Mutating a minibinder against an HPr family phosphocarrier protein

The target, an HPr family phosphocarrier protein: MLETTAVITLDTIQRVKNFVEVVTKYDEEITIKSHRYEVNAKSIMAIFSLNLLEPINVCLYCDDSSVVKRFVDDMKGFEKI

The starting binder: SLEEELEEIKELEKKLNPKQREKYRKKMKLVKEMLEVLKEMAEEGEDPEEVERVVKNIYRNVKEYLREELAKQ

A model of the two together, with the target as the first chain:
């Protein structure tokens, strides 16, 4: 299973809510890696447990190139400007 | 206790220089909003023990941020 990673910043509550809304539309597994933790990106409680004061790594596990392309495009909206 | 952790945070934030304090205020806006959402979730039936655990994690992350900033001085 291929892993695709995006680095994002969730520095407002609205960005957190929008992020969860985007990732929950995927059937595929999406996680967030922070130091030694890997949590379900579809759970707002799990996201709140992470250190959101710094950028985070979001990982999609999927071999379908059309899904990977959509994920990369979707994550661009959450990158630090 | 959470009260003791919050007091430690208050002591650490007093040591920030003006540039660090401005950056910290922006980040604390997020923290305050997350705490408000967690309060609402607890009122709507979310497990109080889970909520408390998440709050403890948030305070720990804030303390770590402050300690890292102070180490740059």

Every structure and every effect on binding here is a computed prediction, not a measurement.

1. What does E33Y+V51I+V62H+Y65P do to the binder? In helix 2, E33 touches target I13; in helix 3, V51 grazes target M45, V62 grazes target L53, and Y65 rests on L53. Prediction: a far weaker binder. Y33 also reaches target K17 and F48, and I51 meets M45, but H62 and P65 make no steady contact, and binder K27 loses its hydrogen bond to the L53 backbone. Proline may distort helix 3, though no mutation is isolated.

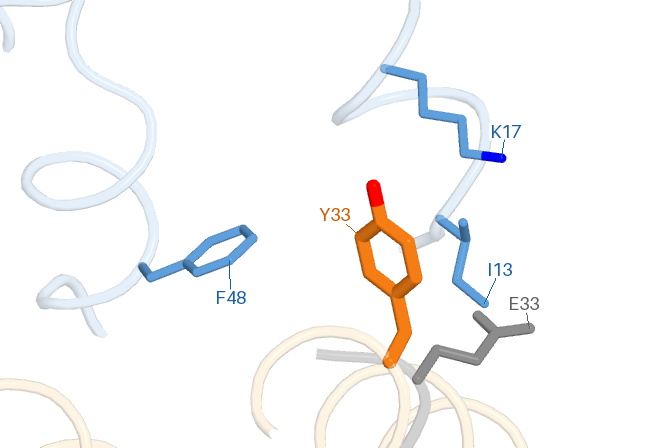
E33Y beside target I13, K17 and F48, with the old side chain gray, the new one orange and target residues blue. Throughout, dashed lines are the polar contacts of just the one model drawn; only those that persist from model to model count as bonds in the text.

2. How does K27Y+E46L+V51P+N61Q compare with the start? K27, in helix 2, touches target L53 and bonds to its backbone, while loop residue E46 and V51 skim target M45. N61, in helix 3, bonds to the backbone of target L50 and touches target N51. Prediction: binding is expected to stay about level. Y27 keeps only the packing, L46 loses contact, P51 meets M45, and Q61 bonds to target S49 instead. Gains and losses may cancel, and the start remains the running best.

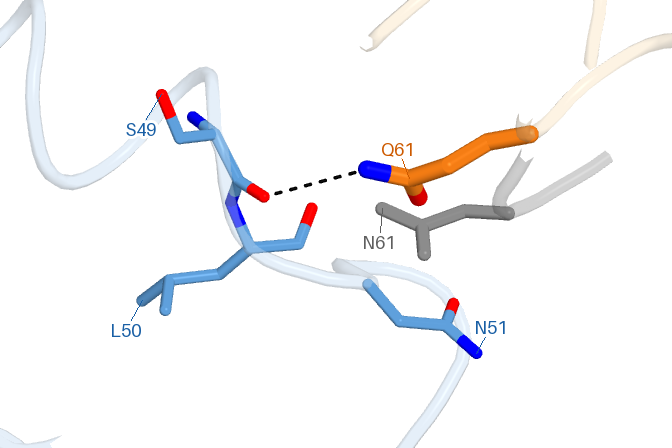
N61Q near target S49, L50 and N51.

3. What about L30F+E33D+M41Q+E50T? Along helix 2, L30 touches target D11 and T12, E33 target I13, and M41 target I44 and M45; E50, in helix 3, brushes M45. Prediction: this is expected to be a stronger binder, and it becomes the running best. F30 adds target L10, I13, V16 and L52, and binder M34 gains I13. D33 and T50 keep the old contacts, while Q41 keeps only M45. Broader hydrophobic packing could help, but the credit belongs to the group.

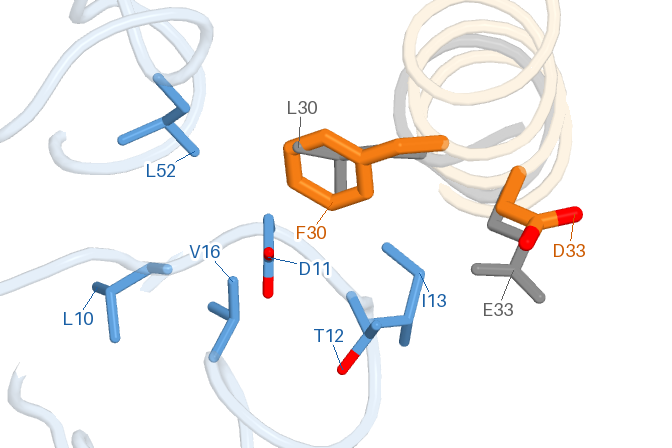
L30F and E33D with target L10, D11, T12, I13, V16 and L52.

4. Where does Q41D+I58L+N61E lead? Q41 touches target M45, I58 in helix 3 grazes target F48, and N61 holds target L50 and N51. Prediction: a weaker binder than the running best, in a different pose. D41 forms a salt bridge with target K17 but lies near the like-charged E21. L58 meets target I44, and E61 bonds to target S43 and the I44 and M45 backbone. The added negative charges may suit the original site poorly.

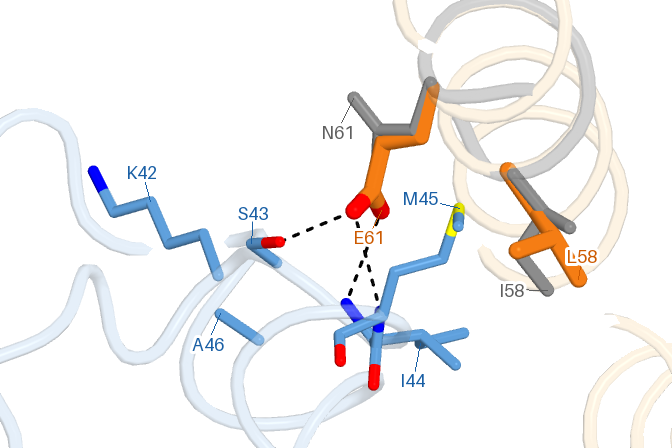
N61E and I58L with target K42, S43, I44, M45 and A46, the old binder overlaid on the new pose.

5. Does K27I+V37A+E46I change anything? K27 bonds to target L53, V37 in helix 2 lies against target I13 and F48, and E46 touches target M45. Prediction: little difference, so the running best stands. I27 packs against L53 without the bond, A37 retains only F48, and I46 just skims M45. The lost contacts appear dispensable in this combination.

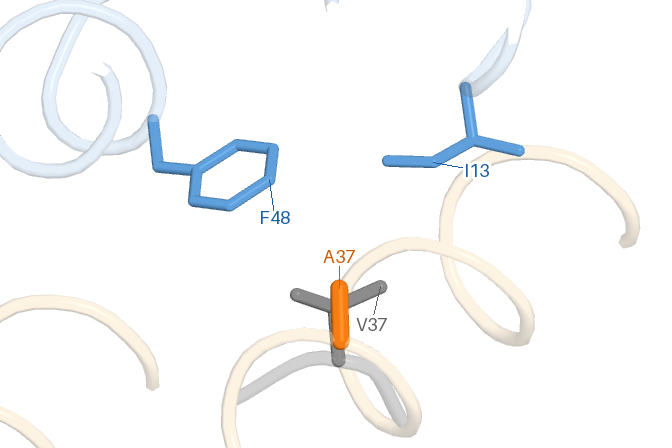
V37A beside target I13 and F48.

6. What happens with N57K alone? N57, in helix 3, only brushes target S49. Prediction: binding is expected to be much the same, and the mutation is not kept. The longer lysine lies against S49, but it finds no charged partner, which may explain the lack of gain.

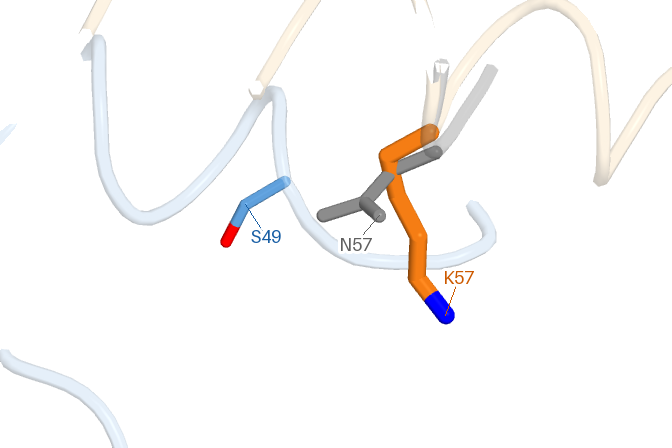
N57K beside target S49.

7. And V31S+N57Q+N61Q+Y65W? V31, in helix 2, and Y65 lightly touch target L53, N57 brushes target S49, and N61 holds target L50 and N51. Prediction: the result is expected to be a weaker binder. Q57 and W65 pack more closely, and Q61 keeps the L50 bond, but S31 loses contact and Q61 lets go of N51. Binder M34 also leaves target I13, and binder V54 leaves S49. These scattered losses may outweigh the gains.

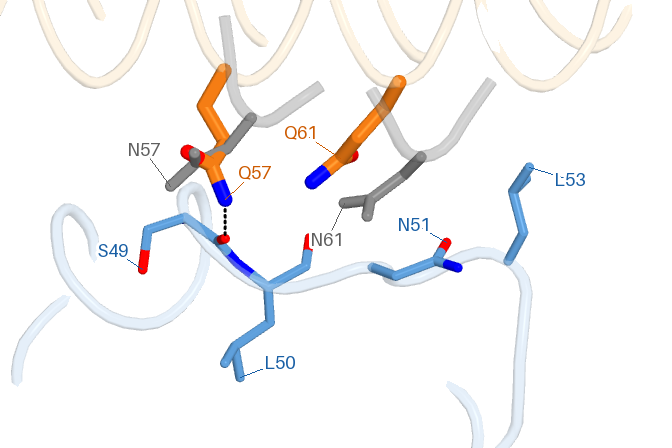
N61Q and N57Q with target S49, L50, N51 and L53.

8. What does F30N do? F30 sits among target L10, D11, T12, I13, V16 and L52. Prediction: a much weaker binder is expected, and it cannot be placed reliably on the target. A small polar amide is probably a poor partner for this largely hydrophobic patch.

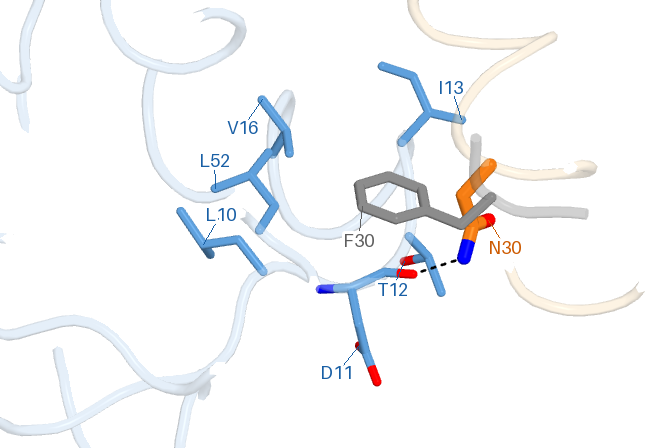
F30N with target L10, D11, T12, I13, V16 and L52.

9. How does F30L fare, putting the original residue in place of the ring on that same patch? Prediction: about even with the running best, which keeps F30. L30 reaches only target D11 and T12, yet that seems sufficient. The ring's extra contacts are therefore unlikely to explain step 3 by themselves.

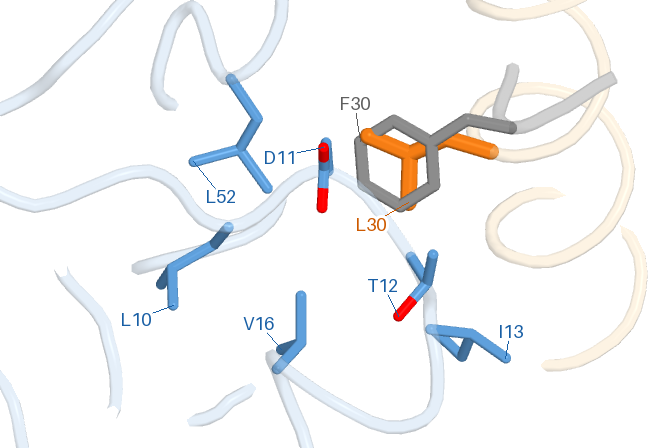
F30L with target L10, D11, T12, I13, V16 and L52.

10. What of F30Y, which adds a hydroxyl to the ring lying between target L10 and L52? Prediction: expected binding falls sharply. Y30 bonds to the L10 backbone and touches target D11, T12, I13, L52 and L53, but no longer V16. One hydrogen bond may not repay the cost of fitting a polar group here, consistent with leucine and phenylalanine outperforming asparagine.

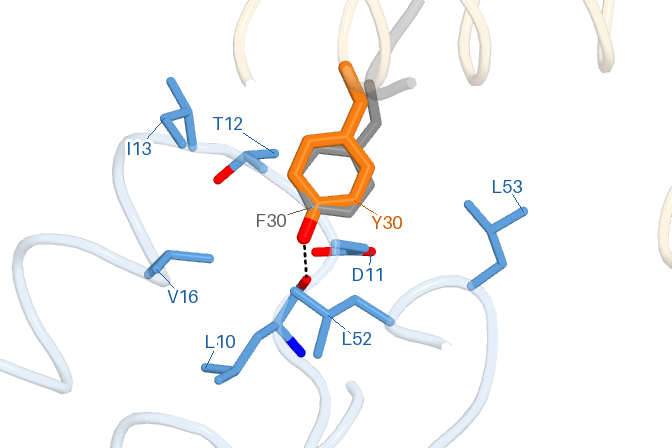
F30Y with target L10, D11, T12, I13, V16, L52 and L53.

11. What follows from L38Y+V54I+N61L? L38, in helix 2, rests on target M45 and F48; V54, in helix 3, on F48 and target S49; and N61 bonds to target L50. Prediction: a far weaker binder, with no dependable placement. Larger side chains may crowd F48, and leucine cannot make the side-chain hydrogen bond, but these effects cannot be separated.

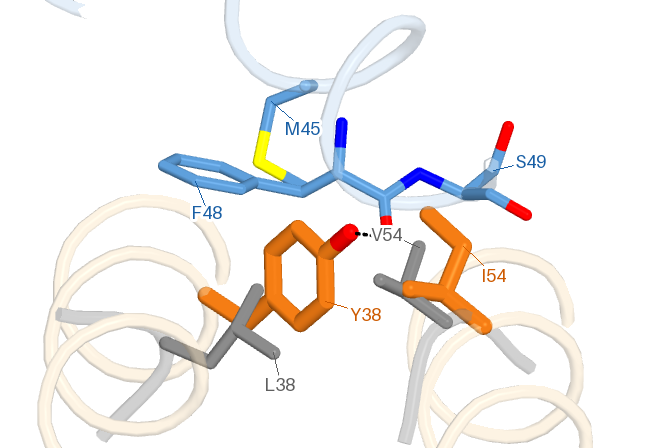
L38Y and V54I with target M45, F48 and S49.

12. How about F30H+V37L+Y65K? F30 covers the patch around target I13, V37 touches I13 and target F48, and Y65 grazes target L53. Prediction: this is expected to bind far more weakly, and its position on the target is uncertain. A polar ring at binder position 30 would fit the pattern of steps 8 and 10, although the other mutations may contribute.

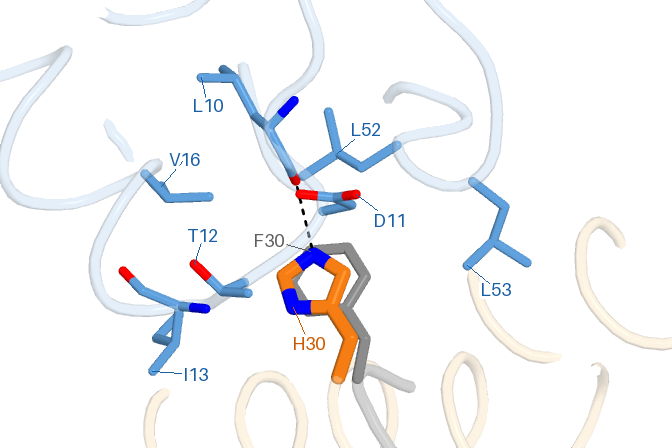
F30H with target L10, D11, T12, I13, V16, L52 and L53.

13. What does N61H do by itself? N61 bonds to the backbone of target L50 and touches target N51. Prediction: a stronger binder, and the new running best. H61 preserves both contacts and also packs against L50. Its ring probably suits this target loop by combining a hydrogen-bond donor with a broad, flat surface.

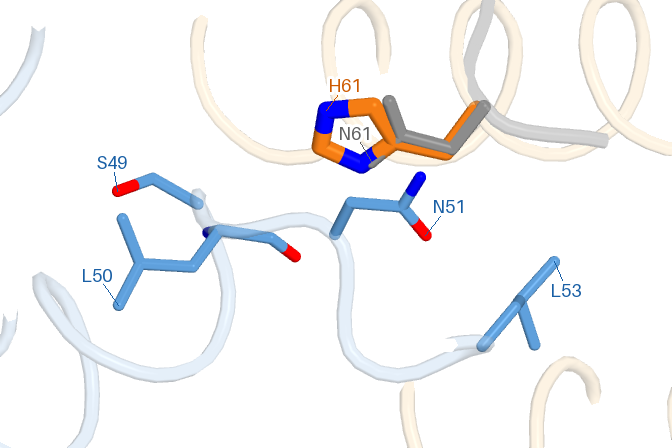
N61H with target S49, L50, N51 and L53.

14. Does K15L+E49D+V62T matter? K15 in helix 1 and E49 in helix 3 have no lasting target contact, and V62 skims target L53. Prediction: no appreciable change, so none is retained. L15 and D49 stay clear of the target and T62 still skims L53, presumably leaving the interface much as it was.

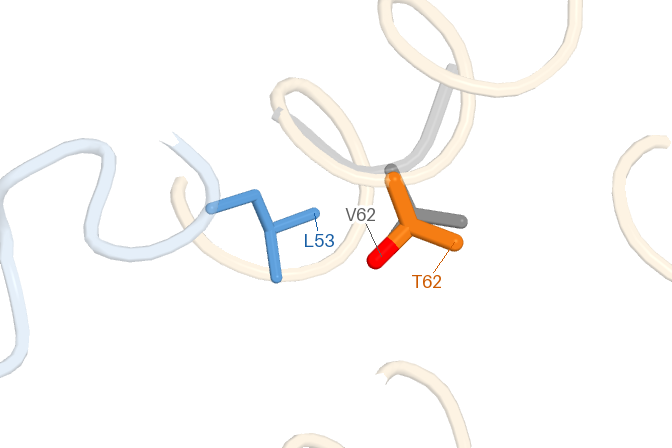
V62T beside target L53.

15. What is the effect of K27L? In the running best, K27 lies against target L53 without the earlier hydrogen bond. Prediction: expected binding holds steady, and K27 stays. Leucine also rests on L53, suggesting that its hydrocarbon surface can stand in for the lysine's.

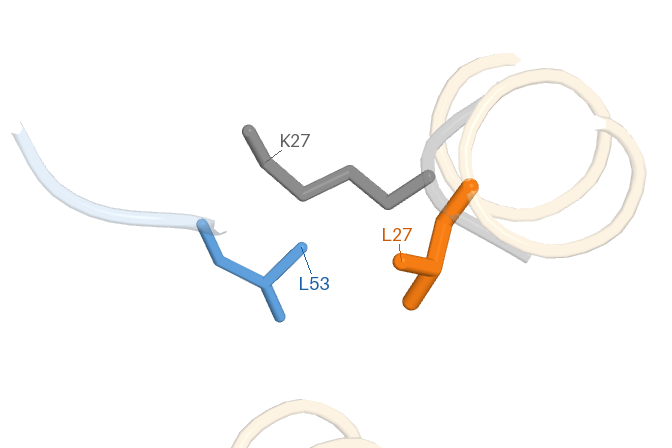
K27L beside target L53.

16. And V55A, where the helix 3 valine has no steady target contact? Prediction: essentially a tie, leaving the running best in place. A55 makes no contact either, and the helix apparently tolerates the smaller side chain.

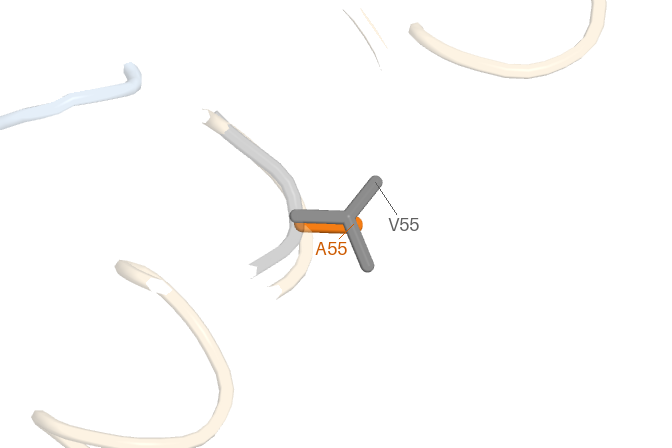
V55A, with no target residue close enough to be drawn.

17. What comes of F30L+N57K+E64K? F30 covers the patch around target I13, N57 touches target S49, and E64, in helix 3, grazes target N51. Prediction: the design is expected to be a stronger binder and takes over as the running best. L30 touches only target D11 and T12, K57 stays on S49, and K64 forms a salt bridge with target E54. F30L and N57K were each neutral earlier, so the charge pair is the likeliest cause, though E64K is never tried alone.

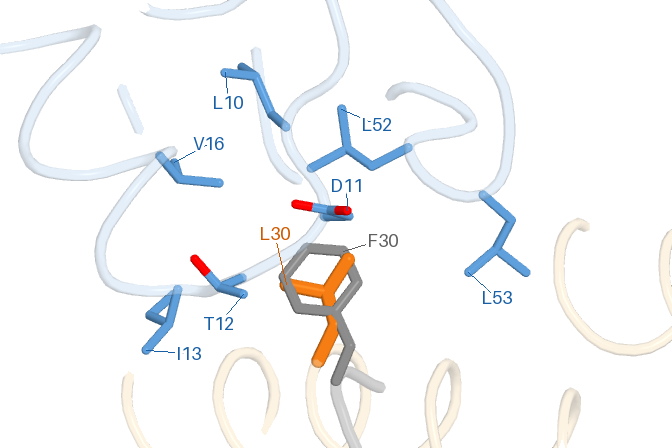
F30L with target L10, D11, T12, I13, V16, L52 and L53.

18. How does L30V+Q41Y+H61Q+V62I compare? L30 touches target D11 and T12, and H61 target L50 and N51; Q41 skims target M45, and V62 target L53. Prediction: a much weaker binder. V30 keeps its contacts and Y41 meets target I44 and M45, but I62 loses contact and Q61 trades L50 for a bond to the target S49 backbone. Losing the histidine may matter, though the contacts do not clearly explain so large a drop.

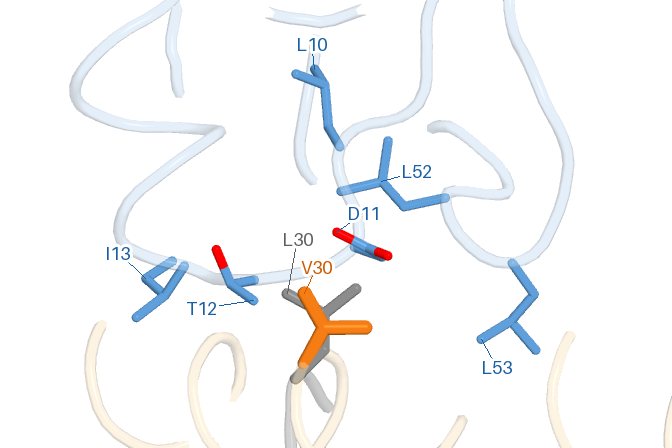
L30V with target L10, D11, T12, I13, L52 and L53.

19. What does L30R+V37A+K57Y bring? L30 touches target D11 and T12, V37 target I13 and F48, and K57 target S49. Prediction: far weaker binding is expected, in a different pose. R30 moves to target Y37 and S49, bonding to the latter's backbone; A37 loses contact, and Y57 meets target I44. V37A was tolerated in step 5, and a charge at binder position 30 is a plausible but unisolated cause.

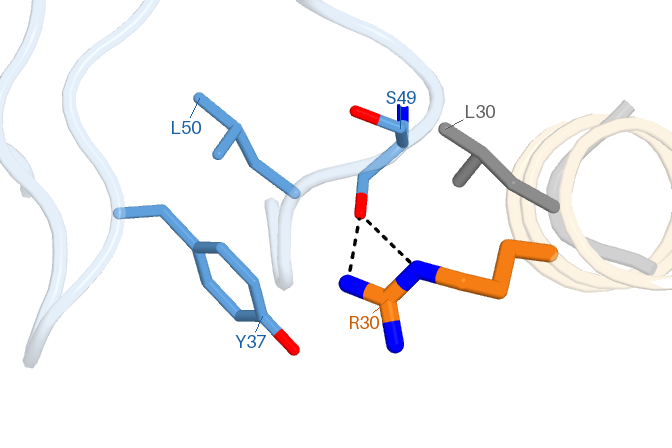
L30R with target Y37, S49 and L50, the old binder overlaid on the new pose.

The best design overall comes from step 17. It carries E33D+M41Q+E50T+N57K+N61H+E64K, has a confidently modelled interface, and is expected to be a far stronger binder than the start.

Its sequence: SLEEELEEIKELEKKLNPKQREKYRKKMKLVKDMLEVLKEQAEEGEDPETVERVVKKIYRHVKKYLREELAKQ

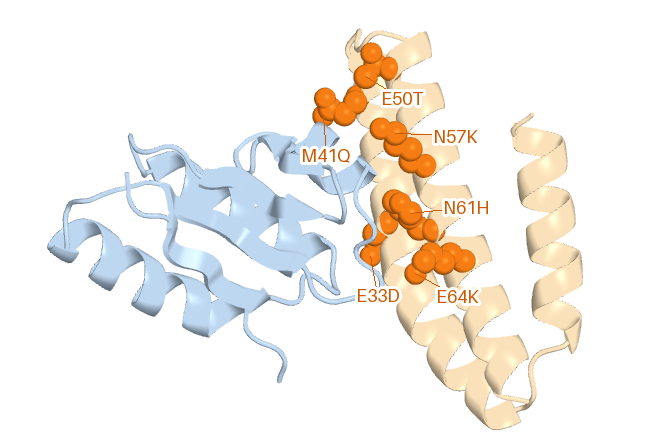
The final complex, with the target pale blue, the binder pale orange and side chains that differ from the start as orange spheres.

So what does this target want? The predictions favor a hydrophobic center, with binder M34, V37, L38 and V54 gathered around target F48 and reaching target I13 and M45. Binder position 30, beside target D11 and T12, does best with leucine or phenylalanine. Along the target loop, the predictions favor histidine at binder 61 against L50 and N51, and probably lysine at binder 64 opposite E54. Binder K27 and Y65 flank target L53, with leucine serving equally well at 27.

The predictions argue against asparagine or tyrosine at binder 30. Less certainly, since these were tried only in groups, they disfavor histidine or arginine there, added bulk at 38 and 54, acidic residues at 41 and 61, and proline at 65.